# A nanobody against a DUF309 protein, mutation by mutation

The starting design is a 120-residue nanobody that sits against a largely helical surface of its target, a DUF309 domain-containing protein from Pseudomonadota. Every structure and binding effect described here is a model prediction, not an experimental finding.

Target sequence: MTDAEFLAALESARLSPAEFGHRAHLRAAWLYLSGRPFLEACIAMRDSLQRFAASIGKAGLYHETITLAFMSLVAEQMARHPGADWQTLLRLEPELCERDLLSRYYSPERLQDAAARHVLLLNPRAAQEGKEAAST

Starting nanobody: QVQLQESGGGLVQAGGSLRLSCAASGSSISPYVMGWYRQAPGKQRELVAHSFRNGRTNYADSVKGRFTISRDNAKNTVYLQMNSLKPEDTAVYYCNAQRLLGTGLLETYWGQGTQVTVSS

In silico complex, binder last:
């Protein structure tokens, strides 16, 4: 499947779960980031993920913090490897393929915060400072 | 869809031990980060332990050295061995399953909880 065919299938919600695994998610992220500025790529990625989740009867699965974190990680590696396509990028940066990569940045309980599905949550040090400042 | 059912809670004296079980049905637990959380009355639900897919574990500081999480993928079950129990361990204990689908979708499932009461 070409990149154009892949994006068309994703955007029309015709990919099955078997066709849209972790590497396919990274492919989509790379394609959106290659064709537009970061925030526009994030919007496109969110729209496609929400359509995909709805198409499998699981519209509530979308997660803004996870989505934006991975978009940022992919964009960072793209900047370090100009000219690499997504297959080359993943060979050069195999850590992007680790399914538990986000555990370096977010605890599982942080990702369960209801706000995380709708906004990008910042790192826990800001939360610790907020606790001290919010003394009763 | 994963359904989680905890068991093994009860009343125990301080210094005692309990073993909680979390039986899963509907799907295999092998692709999930499994966890135990607890909630005492009037308090927020807090992390106790996680079991990651790669075999790594993580514990809250308050239970390190006393509690052990384990999983048995063949029995589709997660355990929490609780030793040297203290009255402050009194809470409802919840089993949790979490899985990322790709790079932007998160599945989360909770059990109904099991009561653990530690008397002094």
């Amino acid at each position: 499947m070409t990149d154009a065919e892949f994006l068309a299938a994703l955007e029309s919600a015709r990919l099955s779960p078997a066709e849209f695994g972790h590497r396919a998610h990274l492919r989509a992220a790379w394609l959106y980031l290659s064709g537009r500025p970061f925030l526009e790529a994030c919007i496109a990625m969110r729209d496609s993920l929400q359509r995909f989740a709805a198409s499998i009867g699981k519209a509530g699965l979308y997660h803004e913090t996870i989505t934006l974190a991975f978009m940022s990680l992919v964009a960072e590696q793209m900047a370090r490897h100009p000219g690499a396509d997504w297959q080359t990028l993943l060979r050069l940066e195999p850590e992007l393929c680790e399914r538990d990569l986000l555990s370096r940045y977010y605890s599982p309980e942080r990702l369960q915060d209801a706000a995380a599905r709708h906004v990008l949550l910042l790192n826990p040090r800001a939360a610790q400072e907020g606790k001290e400042a919010a003394s009763t | 869809q994963v359904q989680l059912q905890e068991s093994g809670g009860g009343l125990v004296q301080a210094g005692g031990s309990l073993r909680l079980s979390c039986a899963a049905s509907g799907s295999s637990i092998s692709p999930y980060v499994m966890g135990w959380y607890r909630q005492a009355p009037g308090k927020q639900r807090e992390l106790v332990a996680h079991s990651f897919r790669n075999g790594r574990t993580n514990y809250a500081d308050s239970v390190k050295g006393r509690f052990t999480i384990s999983r048995d993928n063949a029995k589709n079950t997660v355990y929490l061995q609780m030793n040297s129990l203290k009255p402050e361990d009194t809470a409802v204990y919840y089993c949790n399953a979490q899985r990322l689908l790709g790079t932007g979708l998160l599945e989360t499932y909770w059990g109904q909880g099991t009561q653990v009461t530690v008397s002094s």

Numbering runs sequentially along each chain, not by an antibody scheme. The binder's third variable loop, CDR3, makes most of the contact. Its Gly104 and Leu106 form backbone-to-backbone hydrogen bonds with target His63 and Leu61, respectively, while neighboring side chains rest against target helices. CDR2, the base of CDR3 and part of the framework meet a patch around target Pro108, Glu109 and Gln112.

Each trial is compared with the parent, the best design so far. The starting design is the parent until a variant improves on it.

## The tip of CDR3

In trial 1, placing L105R in the parent shifts predicted binding very unfavorably. Binder Leu105 nestles among target Phe52, Ala53, Leu61 and Tyr62, whereas the arginine variant cannot be placed reliably on the target. A long, charged side chain is probably costly to bury in this mostly nonpolar pocket.

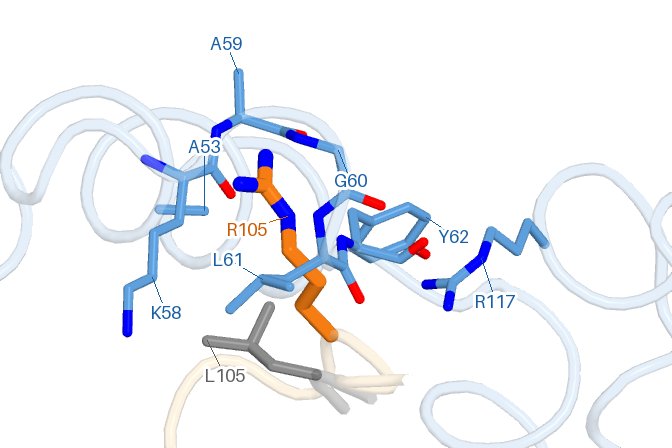
L105R is laid onto the parent's pose, with the old side chain gray, the new one orange, and target residues including Ala53, Leu61 and Tyr62 blue. Throughout, dashed lines are the polar contacts of just the one model drawn; only those that persist from model to model count as bonds in the text.

Trial 2 combines N96S, L100N, G104I and L105M, and predicted affinity afterward is greatly reduced. In the parent, Asn96 hydrogen-bonds to target Gln112, Leu100 touches target Ile66, Gly104 pairs with target His63, and Leu105 occupies its pocket. The variant has no trustworthy pose to compare, and the loss cannot be assigned to any one mutation.

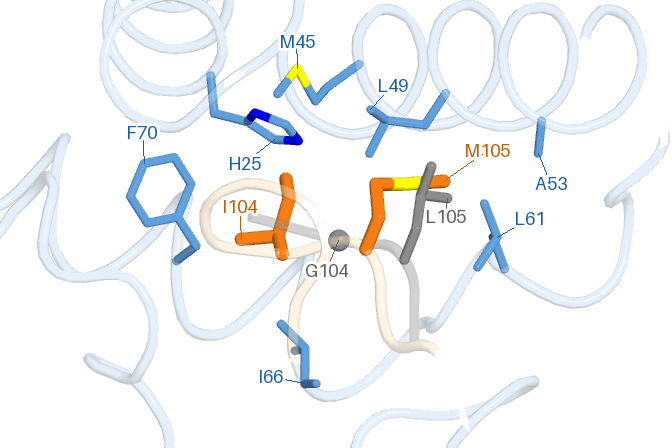
G104I and L105M are shown with target residues including Met45, Leu49, Leu61 and Phe70.

L106T, in trial 3, is predicted to render the binder far less potent at binding than the parent. Threonine keeps the backbone pairing with target Leu61, the packing against His63 and Ile66, and a hydrogen bond to Arg117, but no longer reaches target Leu111. Binder Gln98 also loses its hydrogen bond to target Pro108, and binder Glu107 its contact with target Leu61. The site seems to need more nonpolar reach than threonine offers.

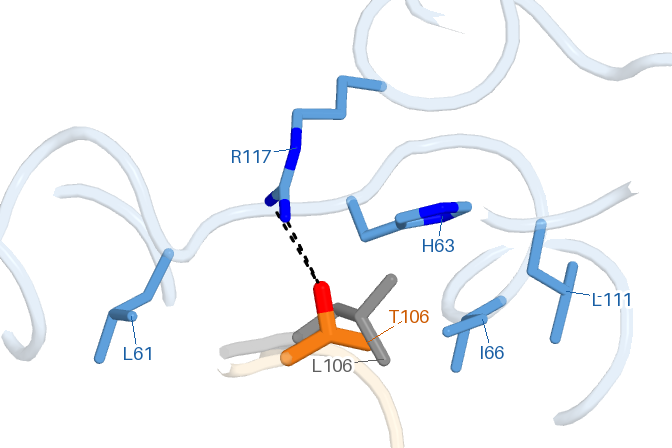
L106T is shown with target Leu61, His63, Ile66, Leu111 and Arg117.

## Along CDR3, from base to tip

With the parent as the baseline, Q98M in trial 4 keeps predicted affinity about level. Binder Gln98 touches target Pro108 and hydrogen-bonds to its backbone. Methionine trades that bond for added packing against target Leu111 and Gln112. Elsewhere, binder Arg56 gains a hydrogen bond to the backbone of target Ser135, while binder Trp110 leaves target Gln112. The gains and losses appear to cancel.

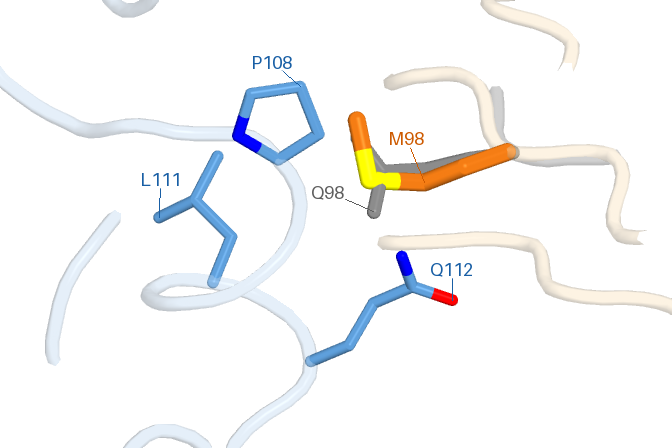
Q98M is shown with target Pro108, Leu111 and Gln112.

In trial 5, T103M is expected to leave affinity essentially intact. Binder Thr103 lies against target His25, Leu26 and Phe70, with a backbone hydrogen bond to His25. Methionine keeps Phe70 and exchanges the rest for target Leu101 and Leu102, suggesting that there is more than one acceptable way to pack here.

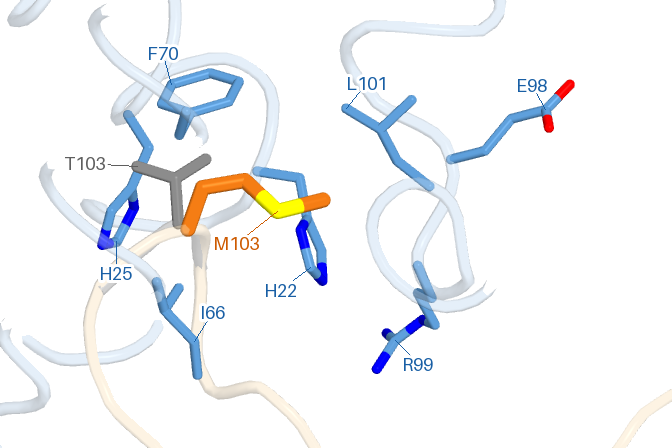
T103M is shown with target residues including His25, Phe70 and Leu101.

The bottom line on L105V, trial 6, is much poorer predicted binding. Valine still touches target Leu61 but loses Phe52, Ala53 and Tyr62. Binder Thr103 also loses target Leu26, although binder Gln98 gains a hydrogen bond to target Gln112. Read alongside L105R, this suggests that the pocket needs both nonpolar character and leucine's length.

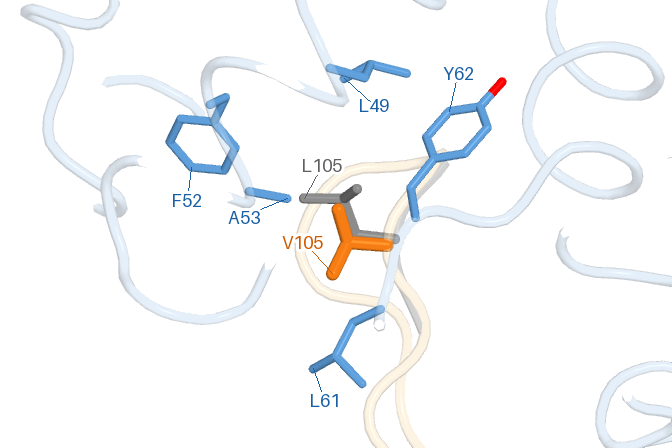
L105V is shown with target Leu49, Phe52, Ala53, Leu61 and Tyr62.

## The CDR2 face

F52T, placed in the parent in trial 7, leaves modelled binding about where it was. The binder's Phe52 rests on target Pro108, whereas threonine makes no lasting contact. Binder Tyr37, Thr108 and Trp110 let go of target Gln112, and Thr108 gains a hydrogen bond to target Arg117. Aromatic rings often stack well on proline, but this one appears dispensable.

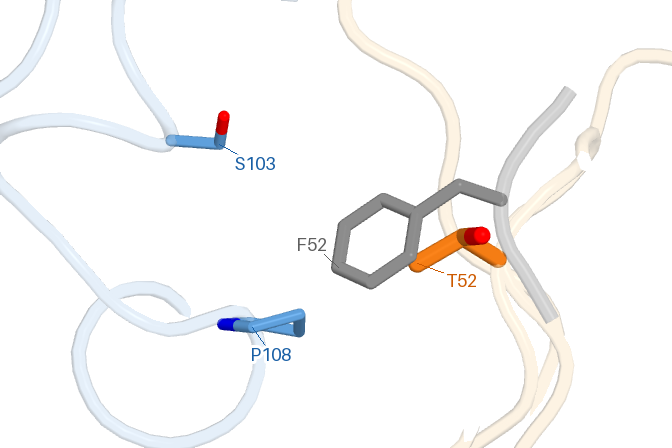
F52T is shown with target Ser103 and Pro108.

Computed affinity after R53K, trial 8, is essentially unchanged. Binder Arg53 forms a salt bridge with target Asp100 but also presses against the like-charged target Arg99. Lysine engages neither steadily, so an attraction and a repulsion may disappear together. Binder Thr108 again switches from target Gln112 to Arg117.

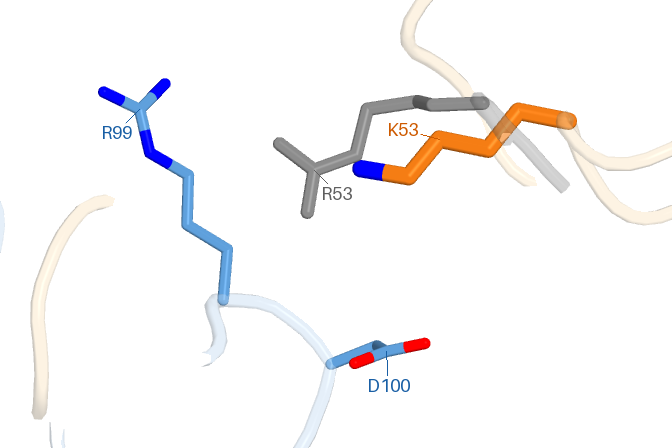
R53K is shown with target Arg99 and Asp100.

F52Y, in trial 9, is predicted to make the binder about as potent at binding as the parent. Tyrosine rests on target Pro108 just as phenylalanine does, and its hydroxyl finds no new partner.

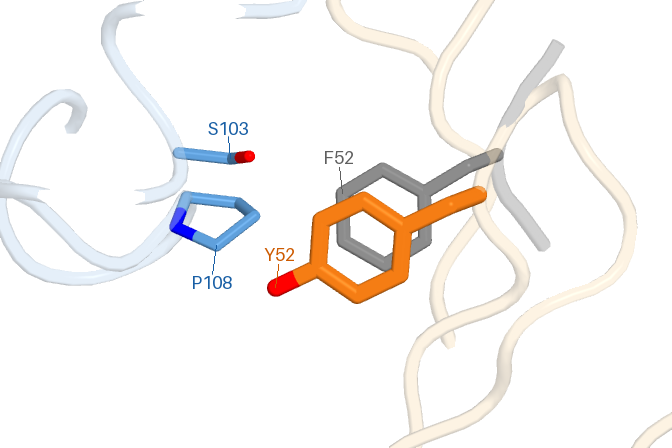
F52Y is shown with target Ser103 and Pro108.

## CDR3 around target Ile66

Against the parent baseline, L106W in trial 10 lowers predicted affinity. Tryptophan retains leucine's contacts and adds packing against target Gln112 and Arg117. Around it, binder Tyr37 loses target Glu109 and Gln112, and binder Glu107 loses target Leu61, while binder His50, Leu105 and Thr108 gain contacts. The large ring may force its neighbors into a poorer arrangement, so touching more of the target need not help.

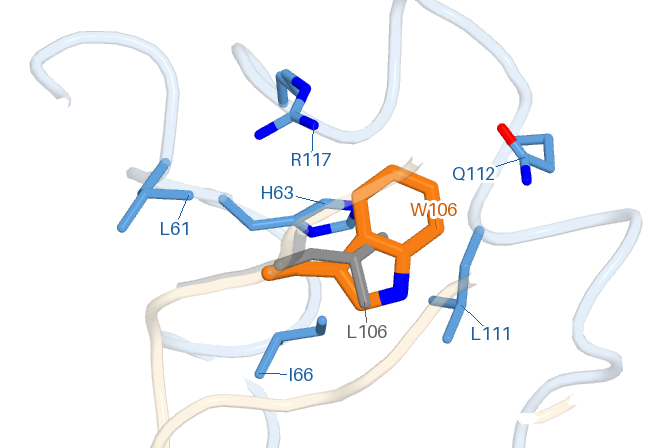
L106W is shown with target residues including Ile66, Leu111, Gln112 and Arg117.

In trial 11, L100I is expected to raise affinity. Isoleucine keeps leucine's contact with target Ile66 and also reaches target Leu102. The backbone of binder Gly102 gains a hydrogen bond to target His22, and binder Leu106 settles against target Arg117, though binder Thr108 leaves target Gln112. Branching closer to the backbone may fit this nonpolar surface better or steady the loop. This variant becomes the parent.

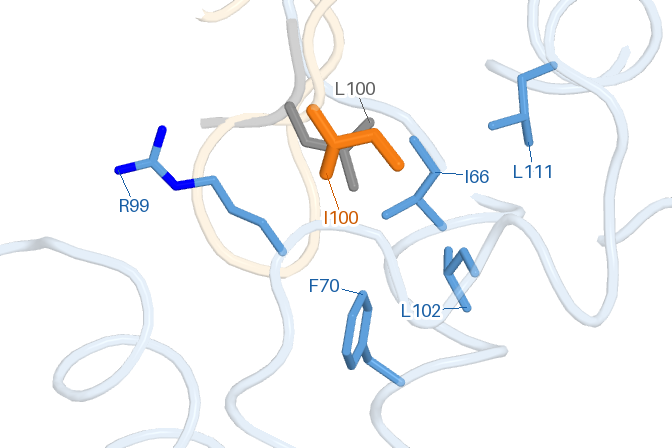
L100I is shown with target Ile66, Phe70, Arg99, Leu102 and Leu111.

For G104Q, trial 12, the bottom line is far poorer computed binding. In the parent, the Gly104 backbone hydrogen-bonds to target His63 and Thr67. Glutamine pushes in among target Met45, Leu49, Thr67 and Phe70 and still bonds to Thr67, but the His63 pairing disappears. Binder Ile100 and Thr103 lose target Leu102 and Leu26, respectively. A sizeable side chain here probably displaces the loop, which would also fit trial 2, although G104I is not isolated there.

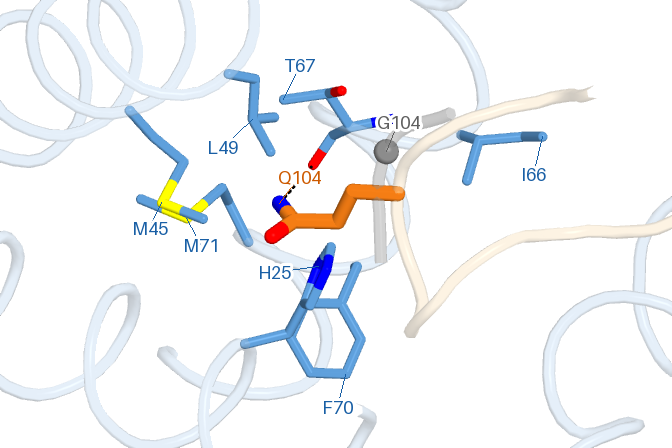
G104Q is shown with target residues including Met45, Leu49, Thr67 and Phe70.

## The patch around target Pro108

Trial 13 places Q98M in the parent, which now carries Ile100, and predicted binding shifts favorably. As in trial 4, methionine gives up the hydrogen bond to target Pro108 and lies across Pro108, Leu111 and Gln112. This time binder Thr108 regains target Gln112 and nothing is lost elsewhere. Since the two parents differ only by L100I, the value of methionine appears to depend on that neighbor. Q98M is carried forward.

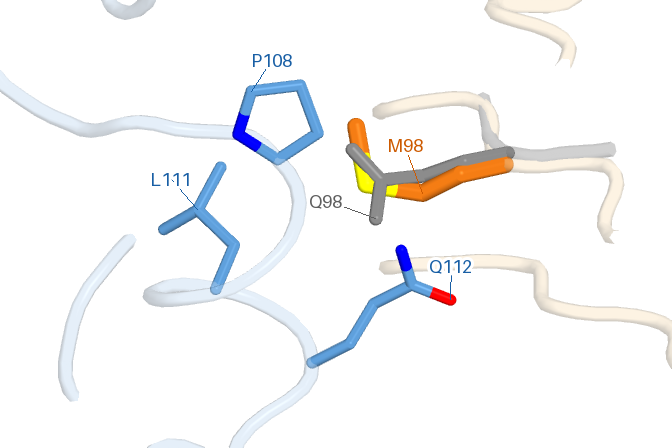
Q98M is shown in the Ile100 parent with target Pro108, Leu111 and Gln112.

After V33I in trial 14, modelled affinity is about the same. Binder Val33, in CDR1, touches target Pro108 in this parent, and isoleucine's extra carbon reaches nothing new. The parent keeps valine.

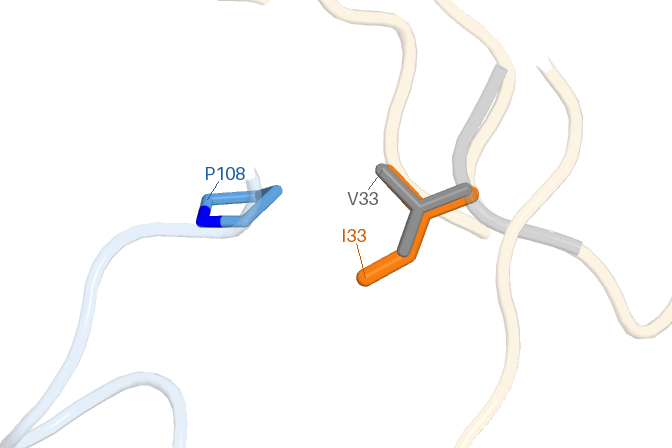
V33I is shown with target Pro108.

## CDR1 and the flanks of CDR3

Together, P31E, R99Q, T103A and T108V in trial 15 are predicted to render the binder more potent at binding than the parent. Binder Pro31 and Arg99 have no stable target contacts, but the new Glu31 forms a salt bridge with the target's Arg99, and the new Gln99 lies against that arginine and hydrogen-bonds to it. Binder Ala103 keeps target Phe70, gives up His25 and Leu26, and takes over the backbone hydrogen bond to target His22 from binder Gly102. Binder Val108 touches target Gln112 as threonine does, while binder Tyr37 and Ile100 lose target Gln112 and Leu111, respectively.

Better charge matching around target Arg99 is a plausible explanation, but no mutation is tested alone. All four pass into the new parent.

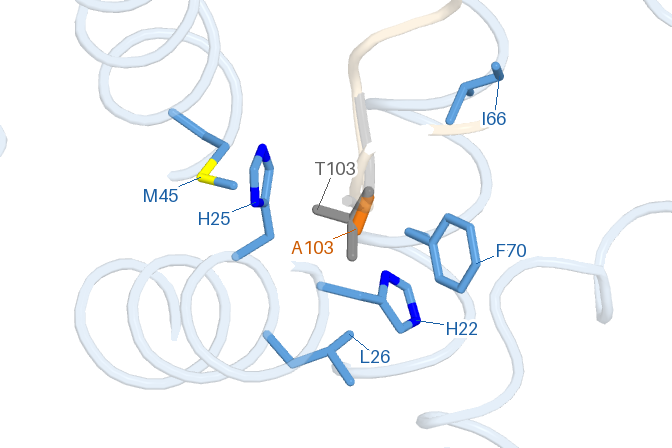
T103A is shown with target residues including His22, His25, Leu26 and Phe70.

A103F, in trial 16, is expected to leave affinity roughly intact. The ring keeps target Phe70 and adds His22, His25, Leu96, Cys97, Leu101 and Leu102, while the backbone hydrogen bond moves from target His22 to His25. Other contacts form nearby, but binder Gly104 loses its bond to target Thr67. The contacts do not clearly explain why so much added packing brings no gain. Ala103 stays in the parent.

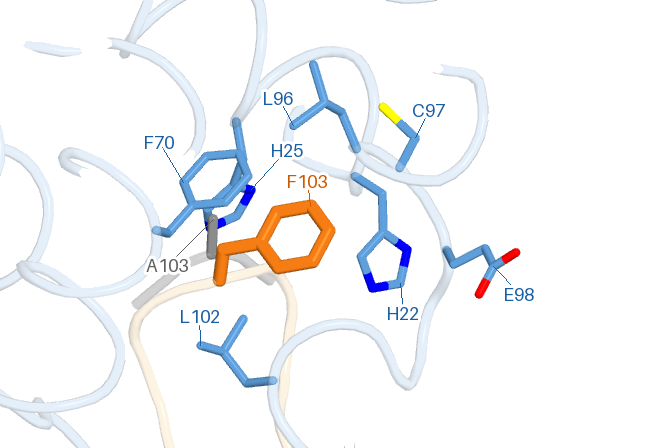
A103F is shown with target residues including His22, His25, Phe70 and Leu102.

Taking the parent as the baseline, V108Y in trial 17 holds predicted affinity about level. Tyrosine, like valine, leans on target Gln112. Elsewhere, binder Leu47 and Phe52 gain packing, binder Leu106 and Glu107 lose some, and binder Gln99 loses its hydrogen bond to target Arg99. These changes may offset one another, and the mutation is not kept.

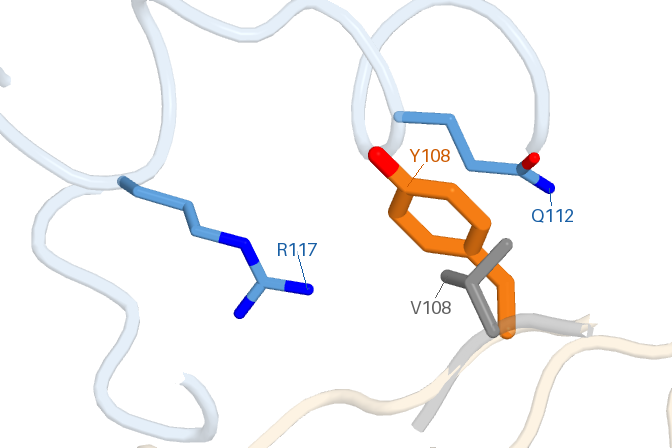
V108Y is shown with target Gln112 and Arg117.

## The whole interface

The best design is the one from trial 15, carrying P31E, Q98M, R99Q, L100I, T103A and T108V. It is predicted to bind far better than the starting nanobody.

Final nanobody: QVQLQESGGGLVQAGGSLRLSCAASGSSISEYVMGWYRQAPGKQRELVAHSFRNGRTNYADSVKGRFTISRDNAKNTVYLQMNSLKPEDTAVYYCNAMQILGAGLLEVYWGQGTQVTVSS

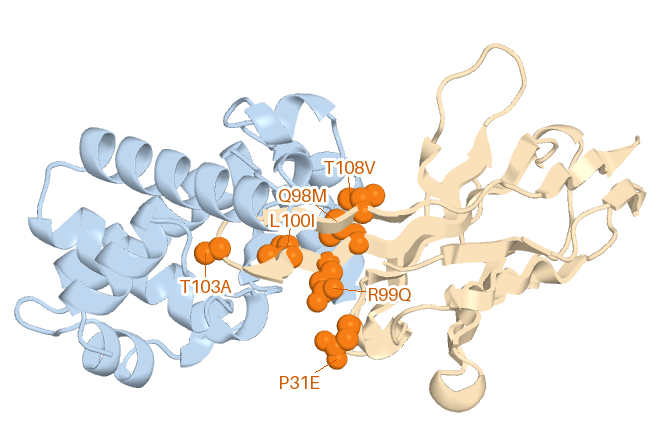
The whole final complex is shown with the target pale blue, the binder pale orange, and side chains that differ from the start as orange spheres.

The predictions favor a binder anchored by Gly104, Leu105 and Leu106, with its backbone paired to target Leu61 and His63. Glycine appears to let the loop sit close, and the leucines supply nonpolar side chains of suitable reach. The changes to avoid are glutamine at 104, a charged or shorter residue at 105, and a small polar or very bulky one at 106.

Around that anchor, the predictions favor isoleucine at binder position 100 against target Ile66 and, with it, methionine at 98 across target Pro108, Leu111 and Gln112. They also favor acidic Glu31 and neutral, polar Gln99 on the binder facing target Arg99, though the evidence covers these only as a set with binder Ala103 and Val108. Binder positions 33, 52, 53, 103 and 108 tolerate the single substitutions tried, and extra bulk, where tested among them, brings no predicted benefit.